Designing a nanobody against a methylmalonyl-CoA mutase family protein

The target is a bacterial methylmalonyl-CoA mutase family protein: MKKYKKILLAKMGLDCHDTGIVTMAQLLRDAGFEVIYLGLHNTPEKVLRIAQDEDVSVIGISFLSGQHLVQMKKLMDLINQSQDKFIVLAGGVIPKEDIPKLLNLGVARVFGPGTMSSEIAGFIQGTL

The starting nanobody, numbered sequentially along its chain, is: QVQLVQSGGGLVQAGGSLRLSCAASVRDATIKLMGWYRQAPGKQRELVADINDNGYTYYADSGKGRFTISRDNAKNTVYLQMNRLKPEDTAVYYCHALYLGSRWRTAWGQGTQVTVSS

In silico complex, binder last:
């Protein structure tokens, strides 16, 4: 059986709507994951620091307000400099043309709005 | 380093079947996920299906029930069986891999044209 996995969820940038990610956090906890939700307005540096301190396996970042490429590039650059091996996921409202761009940064999967928690859980279990 | 080589596309009549193959050549890396995205003319690249190294599969709604992804670990190869093909499935299909070397990275195959005629 796979070990229990610790997941960090956060919103970065100017996004101020978090109902969906809070609901997803609870659904993932119900599925047996340990979930740390950092809330709104996190910087890439804060996300990395907490991910390291909590020894998470997965970082999930939700975007609504269009800062996904800039913020995710900063986060991935920091992760790569640190030699950490976190699996990074992106979600929320992301233009389809930007999905390959995020994947090319090393993001493992981009999830659209309305994604079922079972889909995210299955991906994490298989990737880890 | 991961390089992906695709095969198996072509022209087929509606209702027909095709099997796509994607073979990975791996050096100093571990593949965690393989699958396909597709890009129809005038549209953006979209996920079709993938399979991770523990056998978990995902299917996008467009192909669910018609497409089956499988993996041959001995050959580092994944297969996409596409049944009951529709003209809407016409696209270039790109093999995709998420892998871990010194860092997490994505590799793409060269693309395979699938054309479904009425």

None of these binders has been made or assayed, so every structure and binding effect is a prediction.

The first variant, Arg103Lys with Thr106Asn, seems in the prediction to enhance affinity. Both positions lie in the binder's CDR3. Arg103 rests against target Asn80, whereas lysine also reaches target Asp84 and hydrogen bonds to the backbone of Ser82. Thr106 bonds to the backbone of target Leu103, and the longer asparagine amide engages that of Val107 too. These gains plausibly outweigh the loss of a bond from binder Trp104 to the target's Phe86 backbone. The pair becomes the baseline, the design on which further replacements are made.

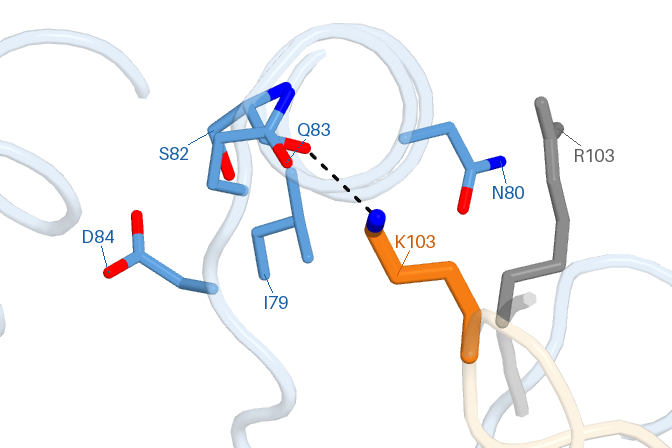
Arg103Lys is shown with target Ile79, Asn80, Ser82 and Asp84, with the old side chain gray, the new one orange and the target's residues blue. Each close-up shows one of several predicted models, with close polar atoms joined by dashes; the text goes by what most predictions agree on, which may be fewer bonds.

According to the structural model, Asn54Lys with Ser102Ile decreases binding to the target. In the baseline, Asn54 in CDR2 has no consistent partner, and Ser102 in CDR3 only grazes target Lys85. The variant cannot be placed reliably on the target, so contacts do not explain the decline. Neither replacement is kept.

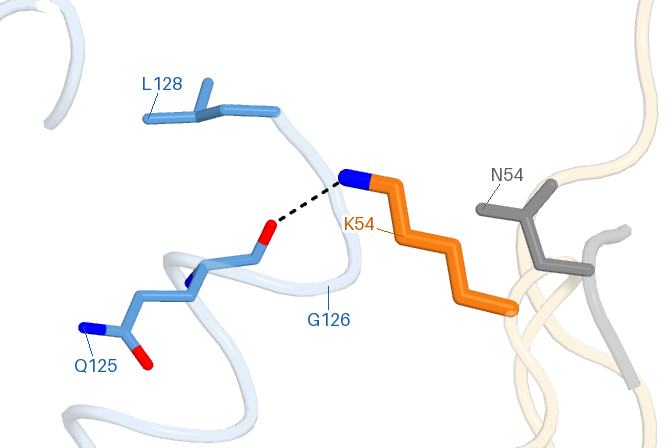
Asn54Lys is shown near target Gln125, Gly126 and Leu128.

Against the target, the form with Leu98Gln and Trp104Lys is predicted to perform far worse than the baseline. In CDR3, Leu98 lies against target Ala108, while Trp104 leans on target Ile87 and bonds to the backbone of Lys85. No dependable complex emerges, but putting polar groups against these nonpolar partners is a likely cost. The baseline stands.

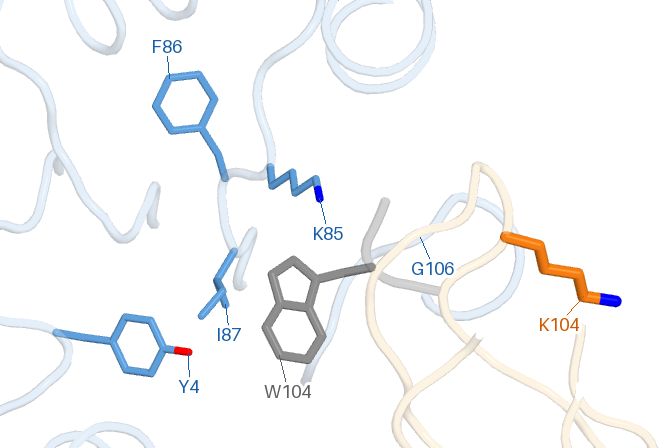
Trp104Lys, overlaid on the earlier design's pose, is shown with target Tyr4, Lys85, Phe86 and Ile87.

Lys32Met with Tyr58Phe seems to diminish predicted affinity greatly. Lys32 in CDR1 brushes target Thr127 and Leu128, and Tyr58 in CDR2 just reaches target Glu119. The replacements remove a charge and a hydroxyl, and the variant's placement is uncertain. Such light contacts do not account for so large a loss. Both original residues stay.

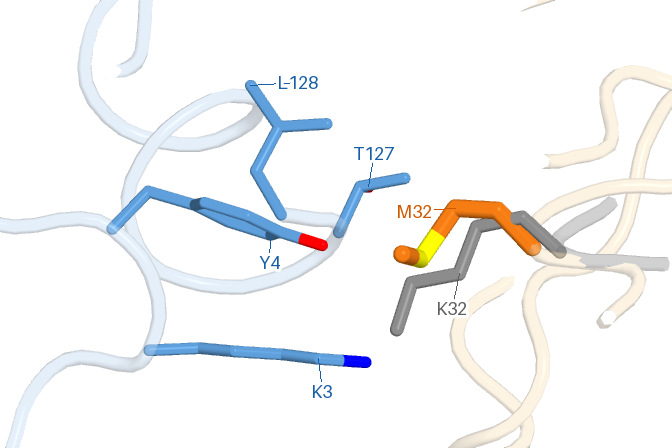
Lys32Met is shown among target Lys3, Tyr4, Thr127 and Leu128.

In the structural model, Asp50Glu with Trp104Ile sharply decreases binding. Asp50 in CDR2 forms a salt bridge with target Arg109, and glutamate carries the same charge one carbon farther out. Isoleucine is nonpolar but lacks tryptophan's broad ring and hydrogen bond donor, which suit target Ile87 and the Lys85 backbone. Without a trustworthy structure, either replacement could be responsible, and both are dropped.

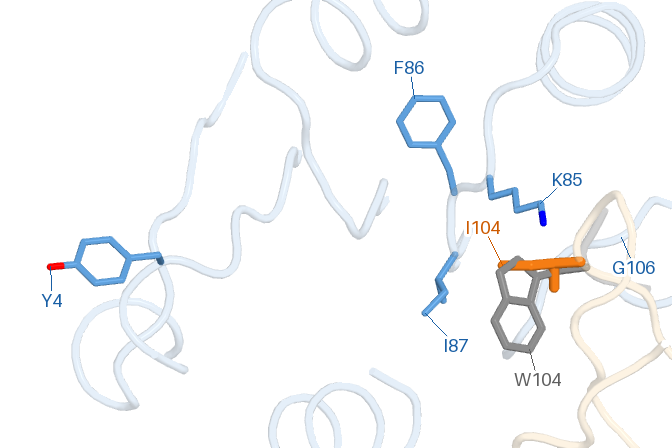
Trp104Ile is shown with target Tyr4, Lys85, Phe86 and Ile87.

The form carrying Leu98Ile and Leu100Pro is expected to perform far worse against the target than the baseline. These CDR3 leucines contact target Ala108 and Lys85, respectively. Isoleucine branches closer to the main chain, and proline restricts it, so a distorted loop is possible, although the new contacts cannot be established. The leucines remain.

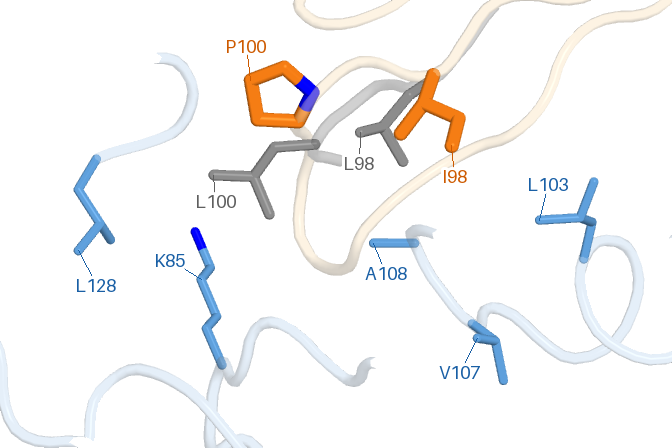
Leu98Ile and Leu100Pro are shown with target Lys85, Leu103, Val107, Ala108 and Leu128.

Leu100Pro with Arg105Asn seems, by computation, to diminish affinity severely. Besides removing the leucine that meets target Lys85, it shortens Arg105, a CDR3 residue in faint contact with target Asn80. The variant finds no convincing fit and is discarded. Proline at 100 is common to two large losses, which casts suspicion on it without isolating it.

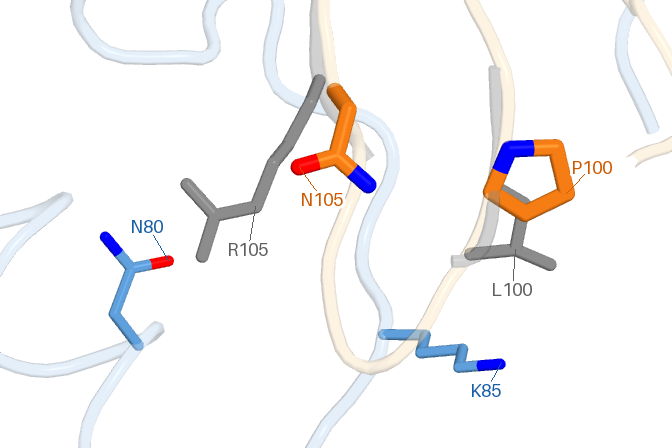
Leu100Pro and Arg105Asn are shown with target Asn80 and Lys85.

According to the model, Ser102Ile alone decreases binding. It could therefore account for the earlier loss alongside Asn54Lys. Serine's marginal contact with target Lys85 explains little, and the variant's position is unresolved. Perhaps this part of CDR3 accommodates a small polar residue better than a bulky nonpolar one. Serine is retained.

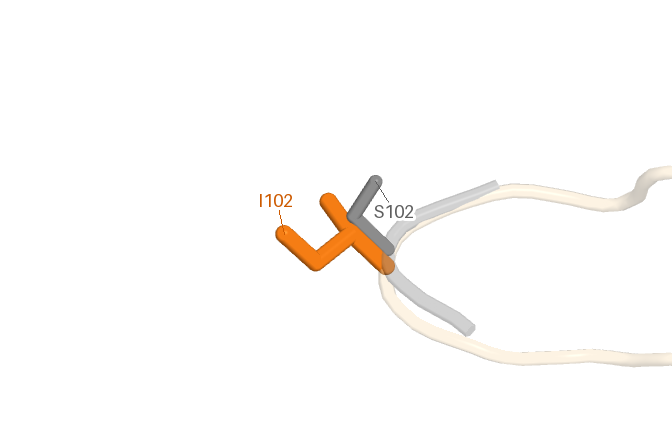
Ser102Ile is shown with no target residue near enough to be drawn.

Against the target, the form with Lys32Phe and Arg105His is computed to perform far worse than the baseline. Rings replace flexible, positively charged side chains that only skim the target, Lys32 at its Thr127 and Leu128, and Arg105 at its Asn80. With no reliable arrangement for the variant, the contacts leave the loss unexplained. The baseline is unchanged.

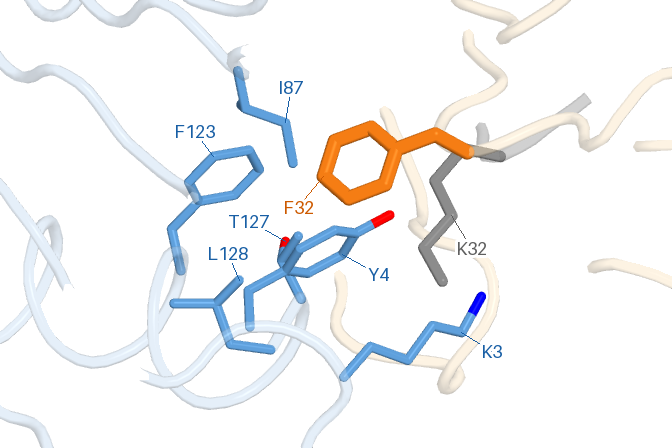
Lys32Phe is shown with target Lys3, Tyr4, Phe123, Thr127 and Leu128.

Tyr56Asp with Leu100Asp seems to enhance predicted affinity greatly. Where Leu100 merely rests against target Lys85, aspartate pairs with its positive charge in a salt bridge. The backbone of binder Gly101 now bonds to that lysine too. In CDR2, Asn52 gains a hydrogen bond to target Thr127, and Asn54 one to the backbone of target Gly126. In exchange, binder Tyr37 leaves target Leu103, and binder Trp104 loses its bond to the Lys85 backbone. Position 56 in CDR2 has no stable partner before or after, so the salt bridge is an attractive explanation, though this variant does not separate the replacements. Both enter the baseline.

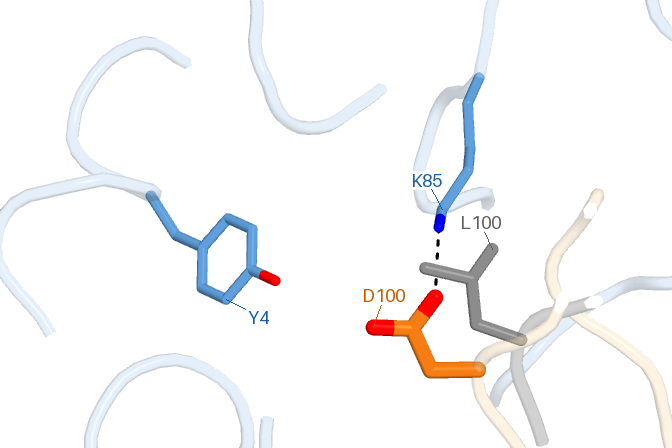
Leu100Asp is shown beside target Tyr4 and Lys85.

The structural model indicates that Asn106Thr, a return to the starting residue, strongly decreases binding. Asparagine sits against target Leu103 and bonds to the backbones of Leu103 and Val107, whereas threonine hardly reaches this stretch. Elsewhere, binder Asn54 and Lys103 lose bonds to the target backbone, and binder Asn52 shifts its bonding to the backbones of target Gly126 and Thr127. This lone replacement shows that Asn106 matters, probably because its amide has the reach to anchor CDR3. Asparagine stays.

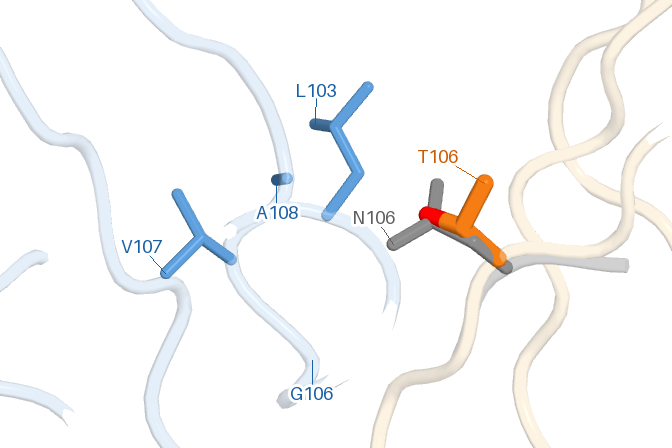
Asn106Thr is shown with target Leu103, Gly106, Val107 and Ala108.

The form with Leu33Ile and Ser102Met is predicted to perform worse against the target than the baseline. In CDR1, Leu33 contacts target Thr127, while isoleucine meets target Phe123 instead. Methionine at 102, like serine, scarcely meets target Lys85. Binder Lys32, Tyr37 and Trp104 gain packing, but binder Asn52 and Asn54 lose their hydrogen bonds to target Thr127 and Gly126. That trade may be unfavorable, or bulk at 102 may again be costly. Neither replacement is carried forward.

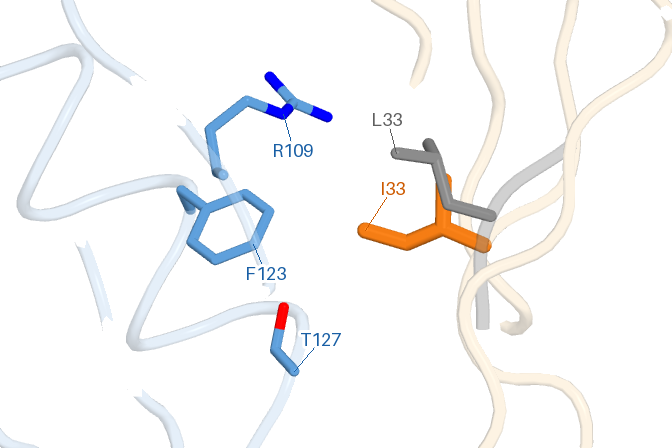
Leu33Ile is shown with target Arg109, Phe123 and Thr127.

Asp50Glu with Asp100Asn seems to diminish modelled affinity drastically. The baseline's aspartates form salt bridges with target Arg109 and Lys85, respectively. One replacement lengthens the acid and the other neutralizes it, so disrupted charge pairing is a reasonable inference, though no credible complex confirms it. Both aspartates are kept.

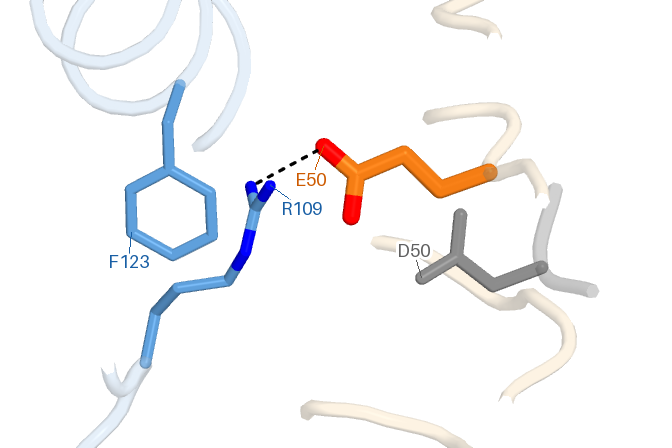
Asp50Glu is shown with target Arg109 and Phe123.

According to the structural model, Tyr58Arg increases binding to the target. In the current baseline, this CDR2 tyrosine makes no lasting contact. Arginine brings its positive charge close to target Arg109, which would ordinarily be repulsive, so the contacts do not explain the gain. Arg58 joins the baseline.

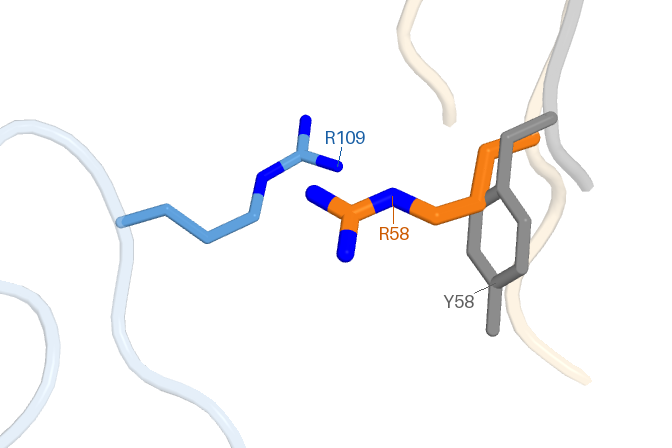
Tyr58Arg is shown beside target Arg109.

Against the target, the form with Asp53Glu and Leu98Ala is expected to perform worse than the baseline. Asp53 in CDR2 has only a glancing contact with target Thr127, which glutamate does not maintain. Leu98 fits against target Ala108 and Phe123, and alanine holds neither. Binder Arg58 and Trp104 pick up packing with target Arg109 and Ala108, while binder Lys103 and Trp104 lose it with target Asn80 and Lys85. Lost nonpolar contact at 98 is a plausible cause, though not an isolated one. Both replacements are set aside.

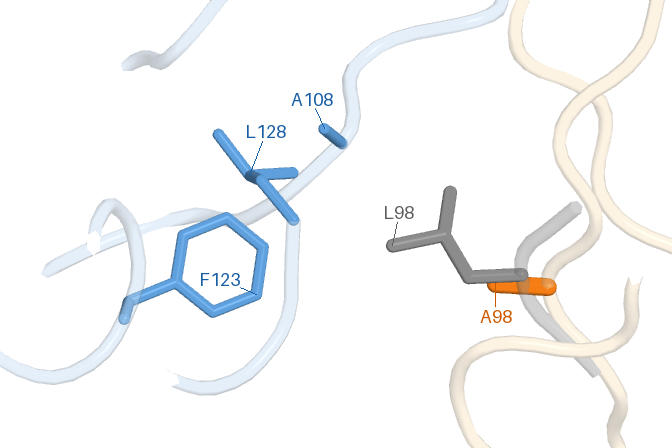
Leu98Ala is shown with target Ala108, Phe123 and Leu128.

The best design carries Tyr56Asp, Tyr58Arg, Leu100Asp, Arg103Lys and Thr106Asn. Its interface is modelled with confidence, and it is predicted to bind far better than the start.

Its sequence is: QVQLVQSGGGLVQAGGSLRLSCAASVRDATIKLMGWYRQAPGKQRELVADINDNGDTRYADSGKGRFTISRDNAKNTVYLQMNRLKPEDTAVYYCHALYDGSKWRNAWGQGTQVTVSS

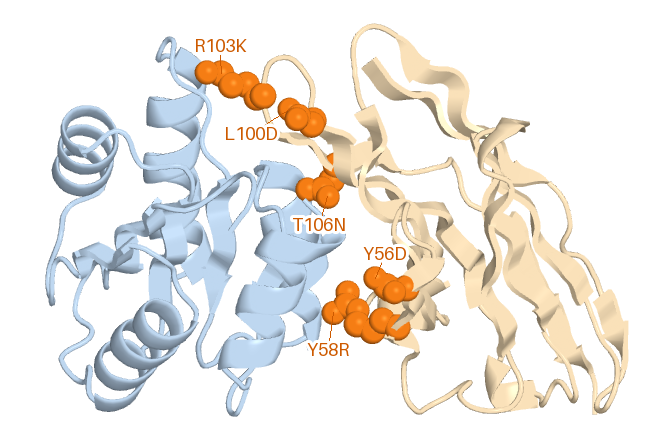
The whole complex is shown with the target pale blue, the binder pale orange and the side chains that differ from the start as orange spheres.

The predictions favor a binder that answers the target's positive charges and bonds to its exposed backbone. That means aspartates at binder positions 50 and 100, facing target Arg109 and Lys85, and asparagine at 106 for the backbone of target Leu103 and Val107. Of these, only Asn106 is supported by a lone replacement. Binder Lys103 bonds along the backbone of target Ile79, Ser82 and Asp84, while binder Asn52 and Asn54 hold target Thr127 and Gly126. Arginine is preferred to tyrosine at 58 for reasons that remain unclear.

The favored designs also keep substantial nonpolar side chains: Leu98 against target Ala108 and Phe123, Trp104 against target Lys85, Ile87 and Leu128, and the unvaried framework Trp108 against target Pro100 and Leu103. The predictions argue directly against isoleucine at 102 and threonine at 106. On the weaker evidence of paired replacements, they also discourage proline or asparagine at 100, a longer acid at 50, and the replacements tried for binder Lys32, Leu98, Trp104 and Arg105.